# Fitting an antibody Fv to β-L-arabinobiosidase

The Fv covers a patch of strands and adjoining loops on β-L-arabinobiosidase (HypBA2) from Bifidobacterium longum subsp. longum. All structures here, and all gains, losses and ties, are computed rather than measured.

Target: TNVDSASKSTTNVAKDADVTGTTYAEKDTNYPAKNAVDGKTVMESFWGTKGSENKTDTLNIKFKDGKQKIDDIRLYFYQSSSSQTISGYAEPANYKLEYQKDDGTWAPIADQVRTPNYAGANYNRIQFTPVETTTIRVTFTPQAGMAVGVKEIEAYNT

Starting Fv: VH: QVQLVQSGAEVKKPGASVKVSCKAFGYTFTGHGLHWVRQAPGQGLEWVGWINPNSGDTNYAQKFQGRVTMTRDTSISTAYMELSRLRSDDTAVYYCARVRWGYDAFDIWGQGTMVTVSS VL: DIQMTQSPSSVSASVGDRVTIACRASESISSYLNWYQQRPGKAPQLLIYAASRLQSGVPSRFSGSGSGTDFTLTINSLQPEDFATYYCQQSYYYPWTFGGGTKLEIK

The predicted pose of the binder on its target:
């Protein structure tokens, strides 16, 4: 019997989404918000918050195909190392995931299972009770003295 | 079965330090944030700060900066809060509390530790 | 720091009454608003998280609503065991902050 493809999909619905960031890091045109949804997890394709004066910064992801059912988000962070050409980036101290309700207000995505539990240096998988939404947003609290770089955000219905 | 058990009541003089312990049972200690909240007699709740038990990283409310140190020992699933240069207005019940991911709420609280600061 | 203004500071009501407690944040906290019940001499216990979600084991007579800056806890059909102090708390920005509490007294 075929598994219902509407309830399980290999399609990343965040790819090429309409995305905006809240940070002033947009003055550095090499690390714009669109890099977080371009389907690339390479070093030079990330959204960066370096130079932000905000205590937190937020990435808003509006799905290109409208309302989607999702239950699985994958976050890929950029982390600077001594061998990297771009310095001052580390995974966030914390991140908050929200979805937009039909009335335009935001709610936390509840019942999250995070792997790893705290933000990992690269790959992070967050599984949760399915939500139906047009838009998700992620708010990052950086580590002291660091900026946050997001290589990719993916969203799936698994 | 999931619980946080705190050390017993303390009586201290002004200028001394106190170290309160909080032992976790029934869950993976390093998988959840561990926060400290205090309550002066007859008063409301006040957040002191938190520790990431996995990394040891901390975040303190500004009013406690320089006087509070939060640590943990992962081998015995125990968190500690040390408050120094005590004053009479530090008299309070000190709670540890666990945070659940996603909604960031205190879903498990310790029983509280009364710290009395008097001359 | 986010100020959480809770009202009323106390309320006296009868068993069976509907009680509403308000909580206002000094700036938007999205839906990161939690409600706790604290009985005399006990640690607080989580009632409502994410503004409106009921914690497991909490009776359905408790409900929460709101988003942004204005939030409400409602207790329908008040019971004798609901005598307690109620606190709201925001978890959107550090430092996390609490409302001043509402003491509920049963007539």
């Amino acid at each position: 019997t075929n598994v219902d493809s509407a309830s399980k999909s290999t399609t990343n619905v965040a790819k090429d989404a309409d995305v905006t960031g809240t940070t002033y890091a947009e003055k550095d045109t090499n690390y714009p918000a669109k890099n977080a949804v371009d389907g690339k997890t390479v070093m030079e394709s990330f959204w960066g918050t370096k130079g932000s004066e905000n205590k937190t910064d937020t990435l808003n992801i509006k799905f290109k195909d409208g309302k989607q059912k999702i239950d699985d988000i994958r976050l890929y962070f950029y982390q600077s190392s001594s061998s990297q050409t771009i310095s001052g980036y580390a995974e966030p101290a914390n991140y908050k995931l929200e979805y937009q309700k039909d009335d335009g207000t935001w709610a936390p995505i509840a019942d999250q299972v995070r792997t790893p539990n705290y933000a990992g240096a690269n790959y992070n998988r967050i599984q949760f009770t399915p939500v139906e939404t047009t838009t998700i947003r992620v708010t990052f609290t950086p580590q002291a003295g660091m900026a946050v770089g997001v290589k990719e955000i993916e969203a799936y219905n698994t | 079965q999931v619980q946080l058990v705190q050390s017993g009541a303390e009586v201290k003089k002004p200028g001394a330090s106190v170290k309160v312990s909080c032992k976790a049972f029934g869950y993976t200690f390093t998988g959840h944030g561990l926060h400290w909240v205090r309550q002066a007699p007859g008063q409301g709740l006040e957040w002191v700060g938190w520790i990431n038990p996995n990394s040891g990283d901390t975040n303190y409310a500004q009013k406690f900066q320089g006087r509070v140190t939060m640590t943990r020992d992962t081998s015995i699933s125990t968190a500690y809060m040390e408050l120094s240069r005590l004053r009479s207005d530090d008299t309070a019940v000190y709670y540890c509390a666990r945070v659940r991911w996603g909604y960031d709420a205190f879903d498990i609280w310790g029983q509280g530790t009364m710290v009395t600061v008097s001359s | 720091d986010i100020q959480m203004t809770q009202s009323p500071s106390s309320v006296s009501a009868s068993v069976g009454d509907r009680v509403t407690i308000a909580c206002r944040a000094s700036e938007s906290i999205s839906s990161y608003l939690n409600w706790y019940q604290q009985r005399p001499g006990k640690a607080p216990q989580l009632l409502i998280y994410a503004a409106s979600r009921l914690q497991s084991g909490v009776p359905s007579r408790f409900s929460g609503s709101g988003s942004g800056t204005d939030f409400t806890l409602t207790i329908n059909s008040l019971q004798p065991e609901d005598f307690a102090t109620y606190y709201c708390q925001q978890s959107y920005y550090y430092p996390w902050t609490f409302g001043g509490g509402t003491k509920l007294e049963i007539k």

Numbering is sequential within each chain. Binder residues are marked VH or VL, and unmarked residues are the target's. Initially, VH surrounds loop residue Tyr118, VL covers strand residues Lys96, Glu98 and Pro108, and VH Asp104 forms a salt bridge with Lys96.

## CDR-L3 and the Lys96 strand

If VH Gly33→Ala/Asp57→Asn and VL Tyr92→Trp/Tyr93→Thr go ahead, the starting Fv is predicted to be outperformed. VL Trp92 keeps the tyrosine's contact with Lys96 and spreads its larger ring over Glu98 and Thr139. Previously unengaged, VH position 57 now hydrogen-bonds to Gln143. VH position 33 loses its backbone hydrogen bond to Tyr118, while VL position 93 still only grazes Thr56. Broader coverage may explain the gain, though no mutation is isolated. This variant becomes the incumbent, the best design so far.

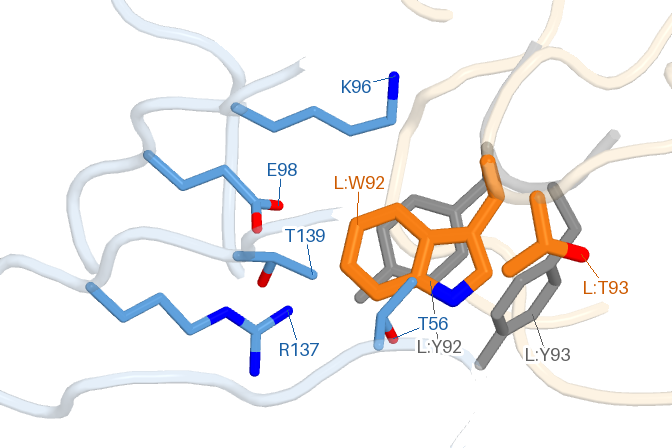
VL Tyr92→Trp/Tyr93→Thr, with old side chains gray and new ones orange, beside target Thr56, Lys96, Glu98 and Thr139 in blue. Dashes in these pictures mark polar contacts in a single prediction; the description keeps to bonds found in a majority of the models.

With VH Ala33→Ser/VL Trp96→Tyr, the modelled interaction is essentially unaffected. The VL Tyr96 side chain hydrogen-bonds to Asn94 where tryptophan had no lasting contact. However, VH Ser33 no longer brushes Tyr118, and VL Ser31 loses its bond to the Trp106 backbone. These changes may cancel, and the incumbent stays.

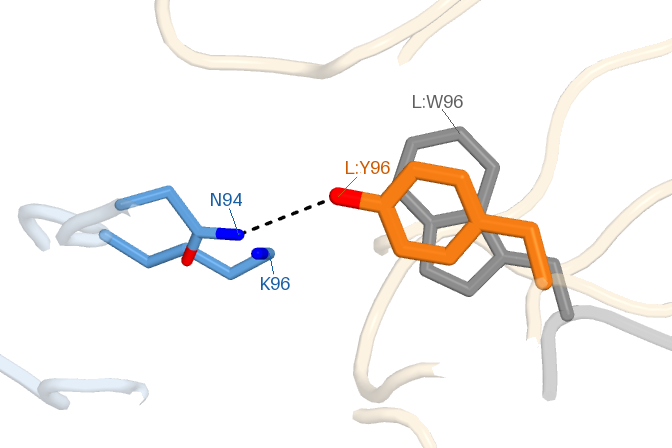
VL Trp96→Tyr beside target Asn94 and Lys96.

VL Thr93→Tyr is predicted to be neutral for binding. The ring rests against Lys55 and Thr56, where threonine hardly reached, but the contacts of VH Trp50 with Ala93 and VH Asn57 with Gln143 disappear. Local packing seems to be offset elsewhere, so threonine remains.

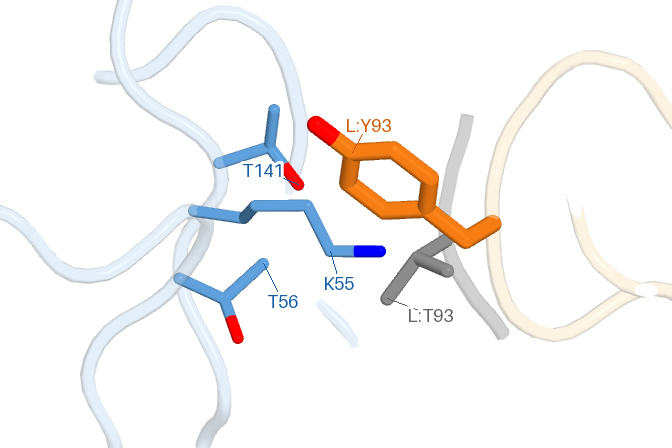
VL Thr93→Tyr near target Lys55, Thr56 and Thr141.

For VH Arg100→Tyr and VL Ser28→Glu/Trp96→Tyr, the computed binding verdict is an improvement. VH position 100 and VL position 28 make no stable target contact before or after, and VL Tyr96 only skims Asn94 and Lys96. Elsewhere, VH Tyr103 gains a hydrogen bond to the Ile109 backbone and VL Arg53 meets Ala110, while the VH Asp104 salt bridge breaks. These contacts do not clearly explain the gain. All three mutations carry forward.

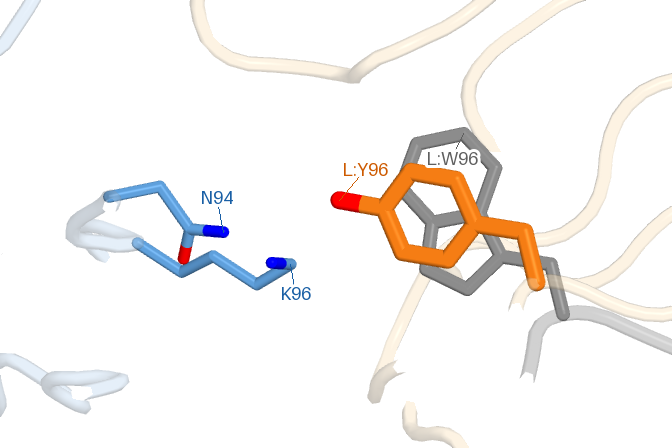
VL Trp96→Tyr with target Asn94 and Lys96.

## Around Asn117 and Pro108

The expected outcome of VH Trp101→Tyr/VL Glu28→Ser for target engagement is no real change. VH Tyr101 touches Val113 and Arg114 as well as the tryptophan's partner, Asn117, but VH Asn57 releases Gln143, possibly an even trade. VL position 28 stays out of contact. Neither mutation is kept.

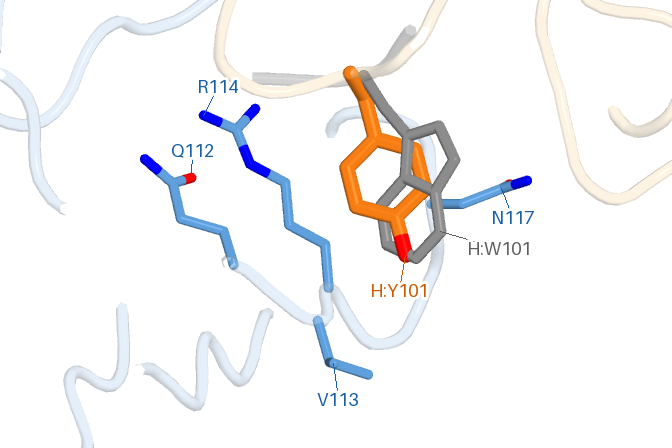
VH Trp101→Tyr among target Gln112, Val113, Arg114 and Asn117.

The model suggests that VH Asn52→Tyr/VL Glu28→Ser leaves affinity lower than the incumbent's. VH Tyr52 retains the asparagine's contact with Tyr118 and adds packing and a hydrogen bond at Asn117. Yet its neighbours VH Trp50, VH Asn54 and VH Asn57 lose interactions with Ala93, Tyr118 and Gln143, respectively. A bulky ring may unsettle CDR-H2, although it is not tested alone. The pair is dropped.

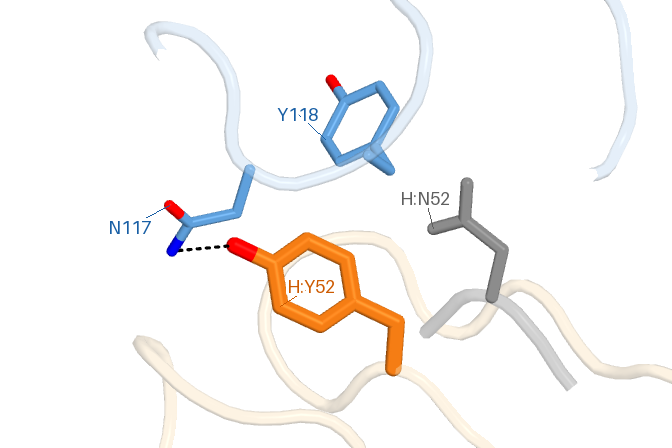
VH Asn52→Tyr beside target Asn117 and Tyr118.

If VL Glu28→Ser/Ala50→Tyr goes ahead, the incumbent is predicted to be the better binder by far. VL Ala50 has no persistent contact in the incumbent, whereas tyrosine hydrogen-bonds to Glu98 and lies against Ala107 and Pro108. Meanwhile VL Arg53 leaves Ala110, and VH Asn57 loses packing against Gln143. The ring may fit here only by shifting the Fv, but the contacts hardly account for so large a loss. The incumbent stands.

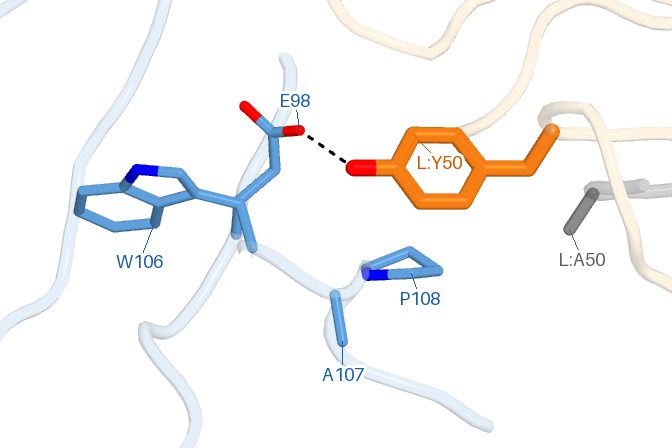
VL Ala50→Tyr near target Glu98, Trp106, Ala107 and Pro108.

## CDR-H3 and CDR-H1

With VH Val99→Ile/Tyr100→Trp/Trp101→Tyr/Gly102→Ala and VL Glu28→Ser, the modelled interaction benefits slightly. VH Tyr101 extends packing from Asn117 to Asn94 and Tyr118, and its backbone hydrogen-bonds to Asn94. With its added methyl group, VH Ala102 settles against Gln112, which glycine only brushed. The other mutated positions remain out of contact. VH Asp104 regains its Lys96 salt bridge, while VL Trp92 and VL Tyr94 lose hydrogen bonds. Credit cannot be divided, and the whole set enters the incumbent.

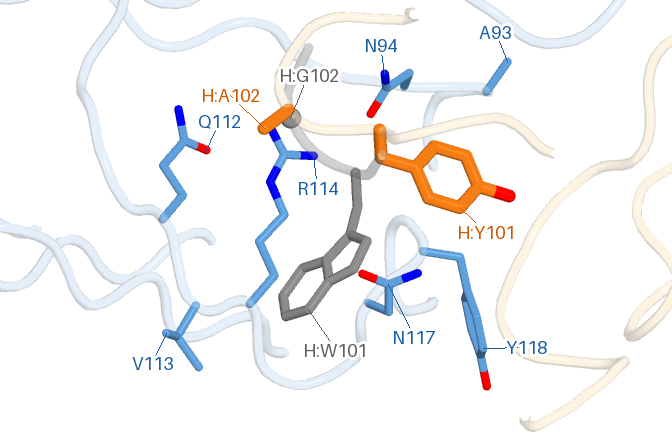
VH Trp101→Tyr/Gly102→Ala among target Asn94, Gln112, Arg114, Asn117 and Tyr118.

VH His32→Tyr/Ser55→Arg/Tyr101→His is predicted to be unfavorable for binding. VH Arg55 forms a salt bridge with Glu91 where serine was unengaged. VH position 32 swaps its Asn117 hydrogen bond for packing, and VH His101 gives up packing against Asn94 while its backbone gains a bond to Arg114. CDR-H2 again loses contacts with Ala93, Tyr118 and Gln143, which may outweigh the new charge pair. The variant is set aside.

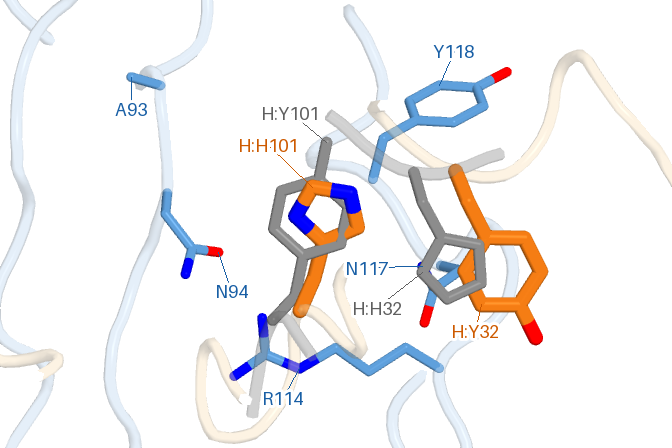
VH His32→Tyr/Tyr101→His near target Asn94, Arg114, Asn117 and Tyr118.

For VH His32→Tyr/Ala33→Phe, the computed binding verdict is steady. VH Phe33 reaches Tyr118, an aromatic partner that alanine does not hold, and VH Tyr32 adds packing to the existing Asn117 hydrogen bond. Possibly offsetting this, VH Asn54 leaves Tyr118, VH Trp50 leaves Ala93, and VH Tyr101 loses its backbone bond to Asn94. The incumbent is unchanged.

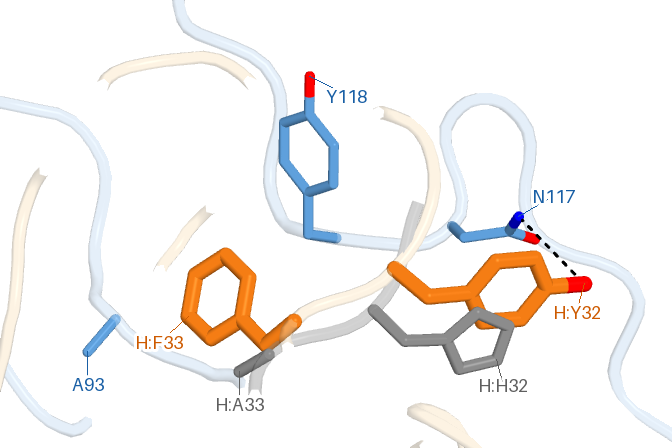
VH His32→Tyr/Ala33→Phe beside target Ala93, Asn117 and Tyr118.

## The loops bearing Lys55, Asp111 and Tyr118

The expected outcome of VH Ile99→Val/VL Thr93→Ile for engagement is a tie. Neither side chain at VH position 99 holds the target, and VL Ile93 only grazes Lys55 and Thr56, whereas threonine rested against Lys55. The CDR-H1 backbone gains hydrogen bonds to Tyr118 as VH His32 loses its bond to Asn117, suggesting rearrangement without net benefit. Neither mutation carries forward.

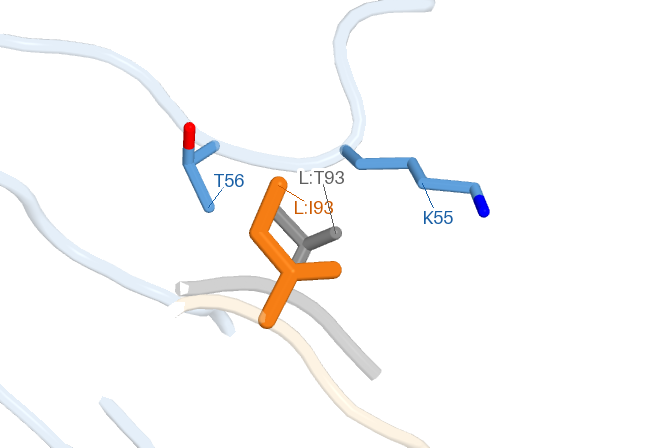
VL Thr93→Ile beside target Lys55 and Thr56.

The model suggests that VH His32→Tyr alone leaves affinity about where it was. Both polar rings hydrogen-bond to Asn117. Tyrosine adds packing there, but the VH Gly31 backbone loses its bond to the same residue. This mutation by itself therefore seems unlikely to explain the earlier triple variant's loss. Histidine stays.

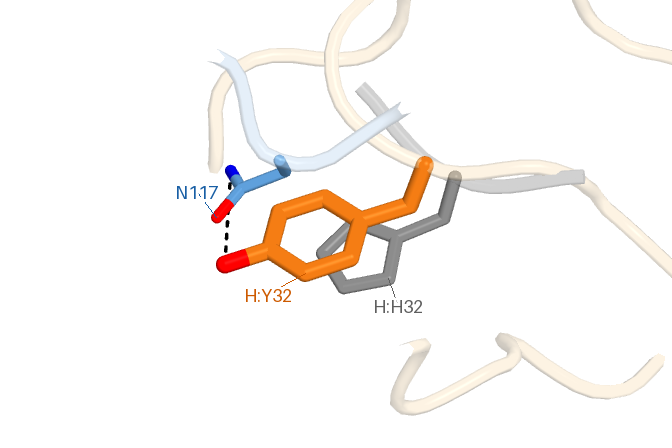
VH His32→Tyr next to target Asn117.

If VL Arg53→Lys goes ahead, the incumbent is predicted to be matched as a binder. Lysine keeps the positive charge but loses arginine's salt bridge with Asp111 and merely skims Ala110. Either that bridge contributes little, or shifts such as a new VH Tyr103 bond to the Gln112 backbone compensate. Arginine is retained.

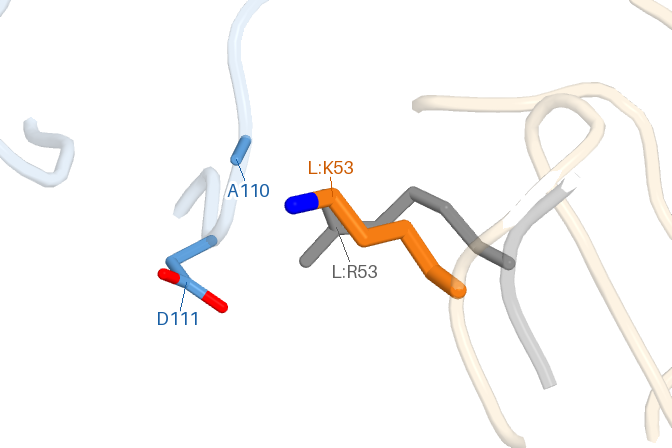
VL Arg53→Lys near target Ala110 and Asp111.

With VH Ala33→Phe/Tyr101→His, the modelled interaction benefits slightly. VH Phe33 supplies the Tyr118 packing that alanine lacks, although VH Asn54 withdraws from that ring. VH His101 stays against Asn117 and Tyr118, gives up packing against Asn94, and moves its backbone hydrogen bond from Asn94 to Arg114. VH Thr30, VH Tyr103 and VL Trp92 also gain hydrogen bonds. Each mutation appeared earlier in a variant that brought no gain, so context probably matters. Both are kept.

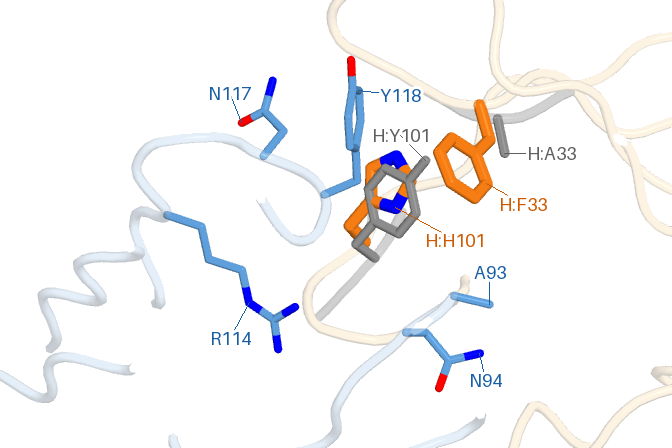
VH Ala33→Phe/Tyr101→His among target Asn94, Arg114, Asn117 and Tyr118.

## The whole interface

This last variant is the best overall, with a confidently modelled interface and predicted binding far better than the start's. It carries VH Gly33→Phe/Asp57→Asn/Val99→Ile/Arg100→Trp/Trp101→His/Gly102→Ala and VL Tyr92→Trp/Tyr93→Thr/Trp96→Tyr.

Final Fv: VH: QVQLVQSGAEVKKPGASVKVSCKAFGYTFTGHFLHWVRQAPGQGLEWVGWINPNSGNTNYAQKFQGRVTMTRDTSISTAYMELSRLRSDDTAVYYCARIWHAYDAFDIWGQGTMVTVSS VL: DIQMTQSPSSVSASVGDRVTIACRASESISSYLNWYQQRPGKAPQLLIYAASRLQSGVPSRFSGSGSGTDFTLTINSLQPEDFATYYCQQSWTYPYTFGGGTKLEIK

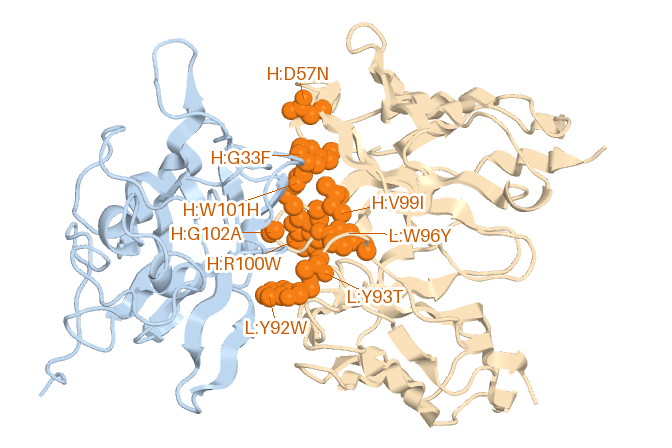
The final complex, with the target pale blue, the binder pale orange and side chains that differ from the start as orange spheres.

Over the strands, the predictions favor aromatics at VL 32 and VL 92 against Lys96, with an acidic VH 104 to pair with its charge. Hydroxyl-bearing side chains at VL 30, VL 94 and VL 96 meet Glu98 and Asn94. Over the loops, they favor rings at VH 33 and VH 101 around Tyr118, a polar ring at VH 32 for Asn117, and an amide at VH 57 for Gln143. A small VH 102 and tyrosine at VH 103 cover the stretch from Ile109 to Gln112. These preferences are supported mostly as combinations, while VL 53 and VL 93 tolerate the substitutions tried.

The predictions argue against bulky replacements at VL 50, VH 52 and VH 55. None is tested alone, but each makes new contacts in a variant that sheds existing ones and is predicted to bind less well.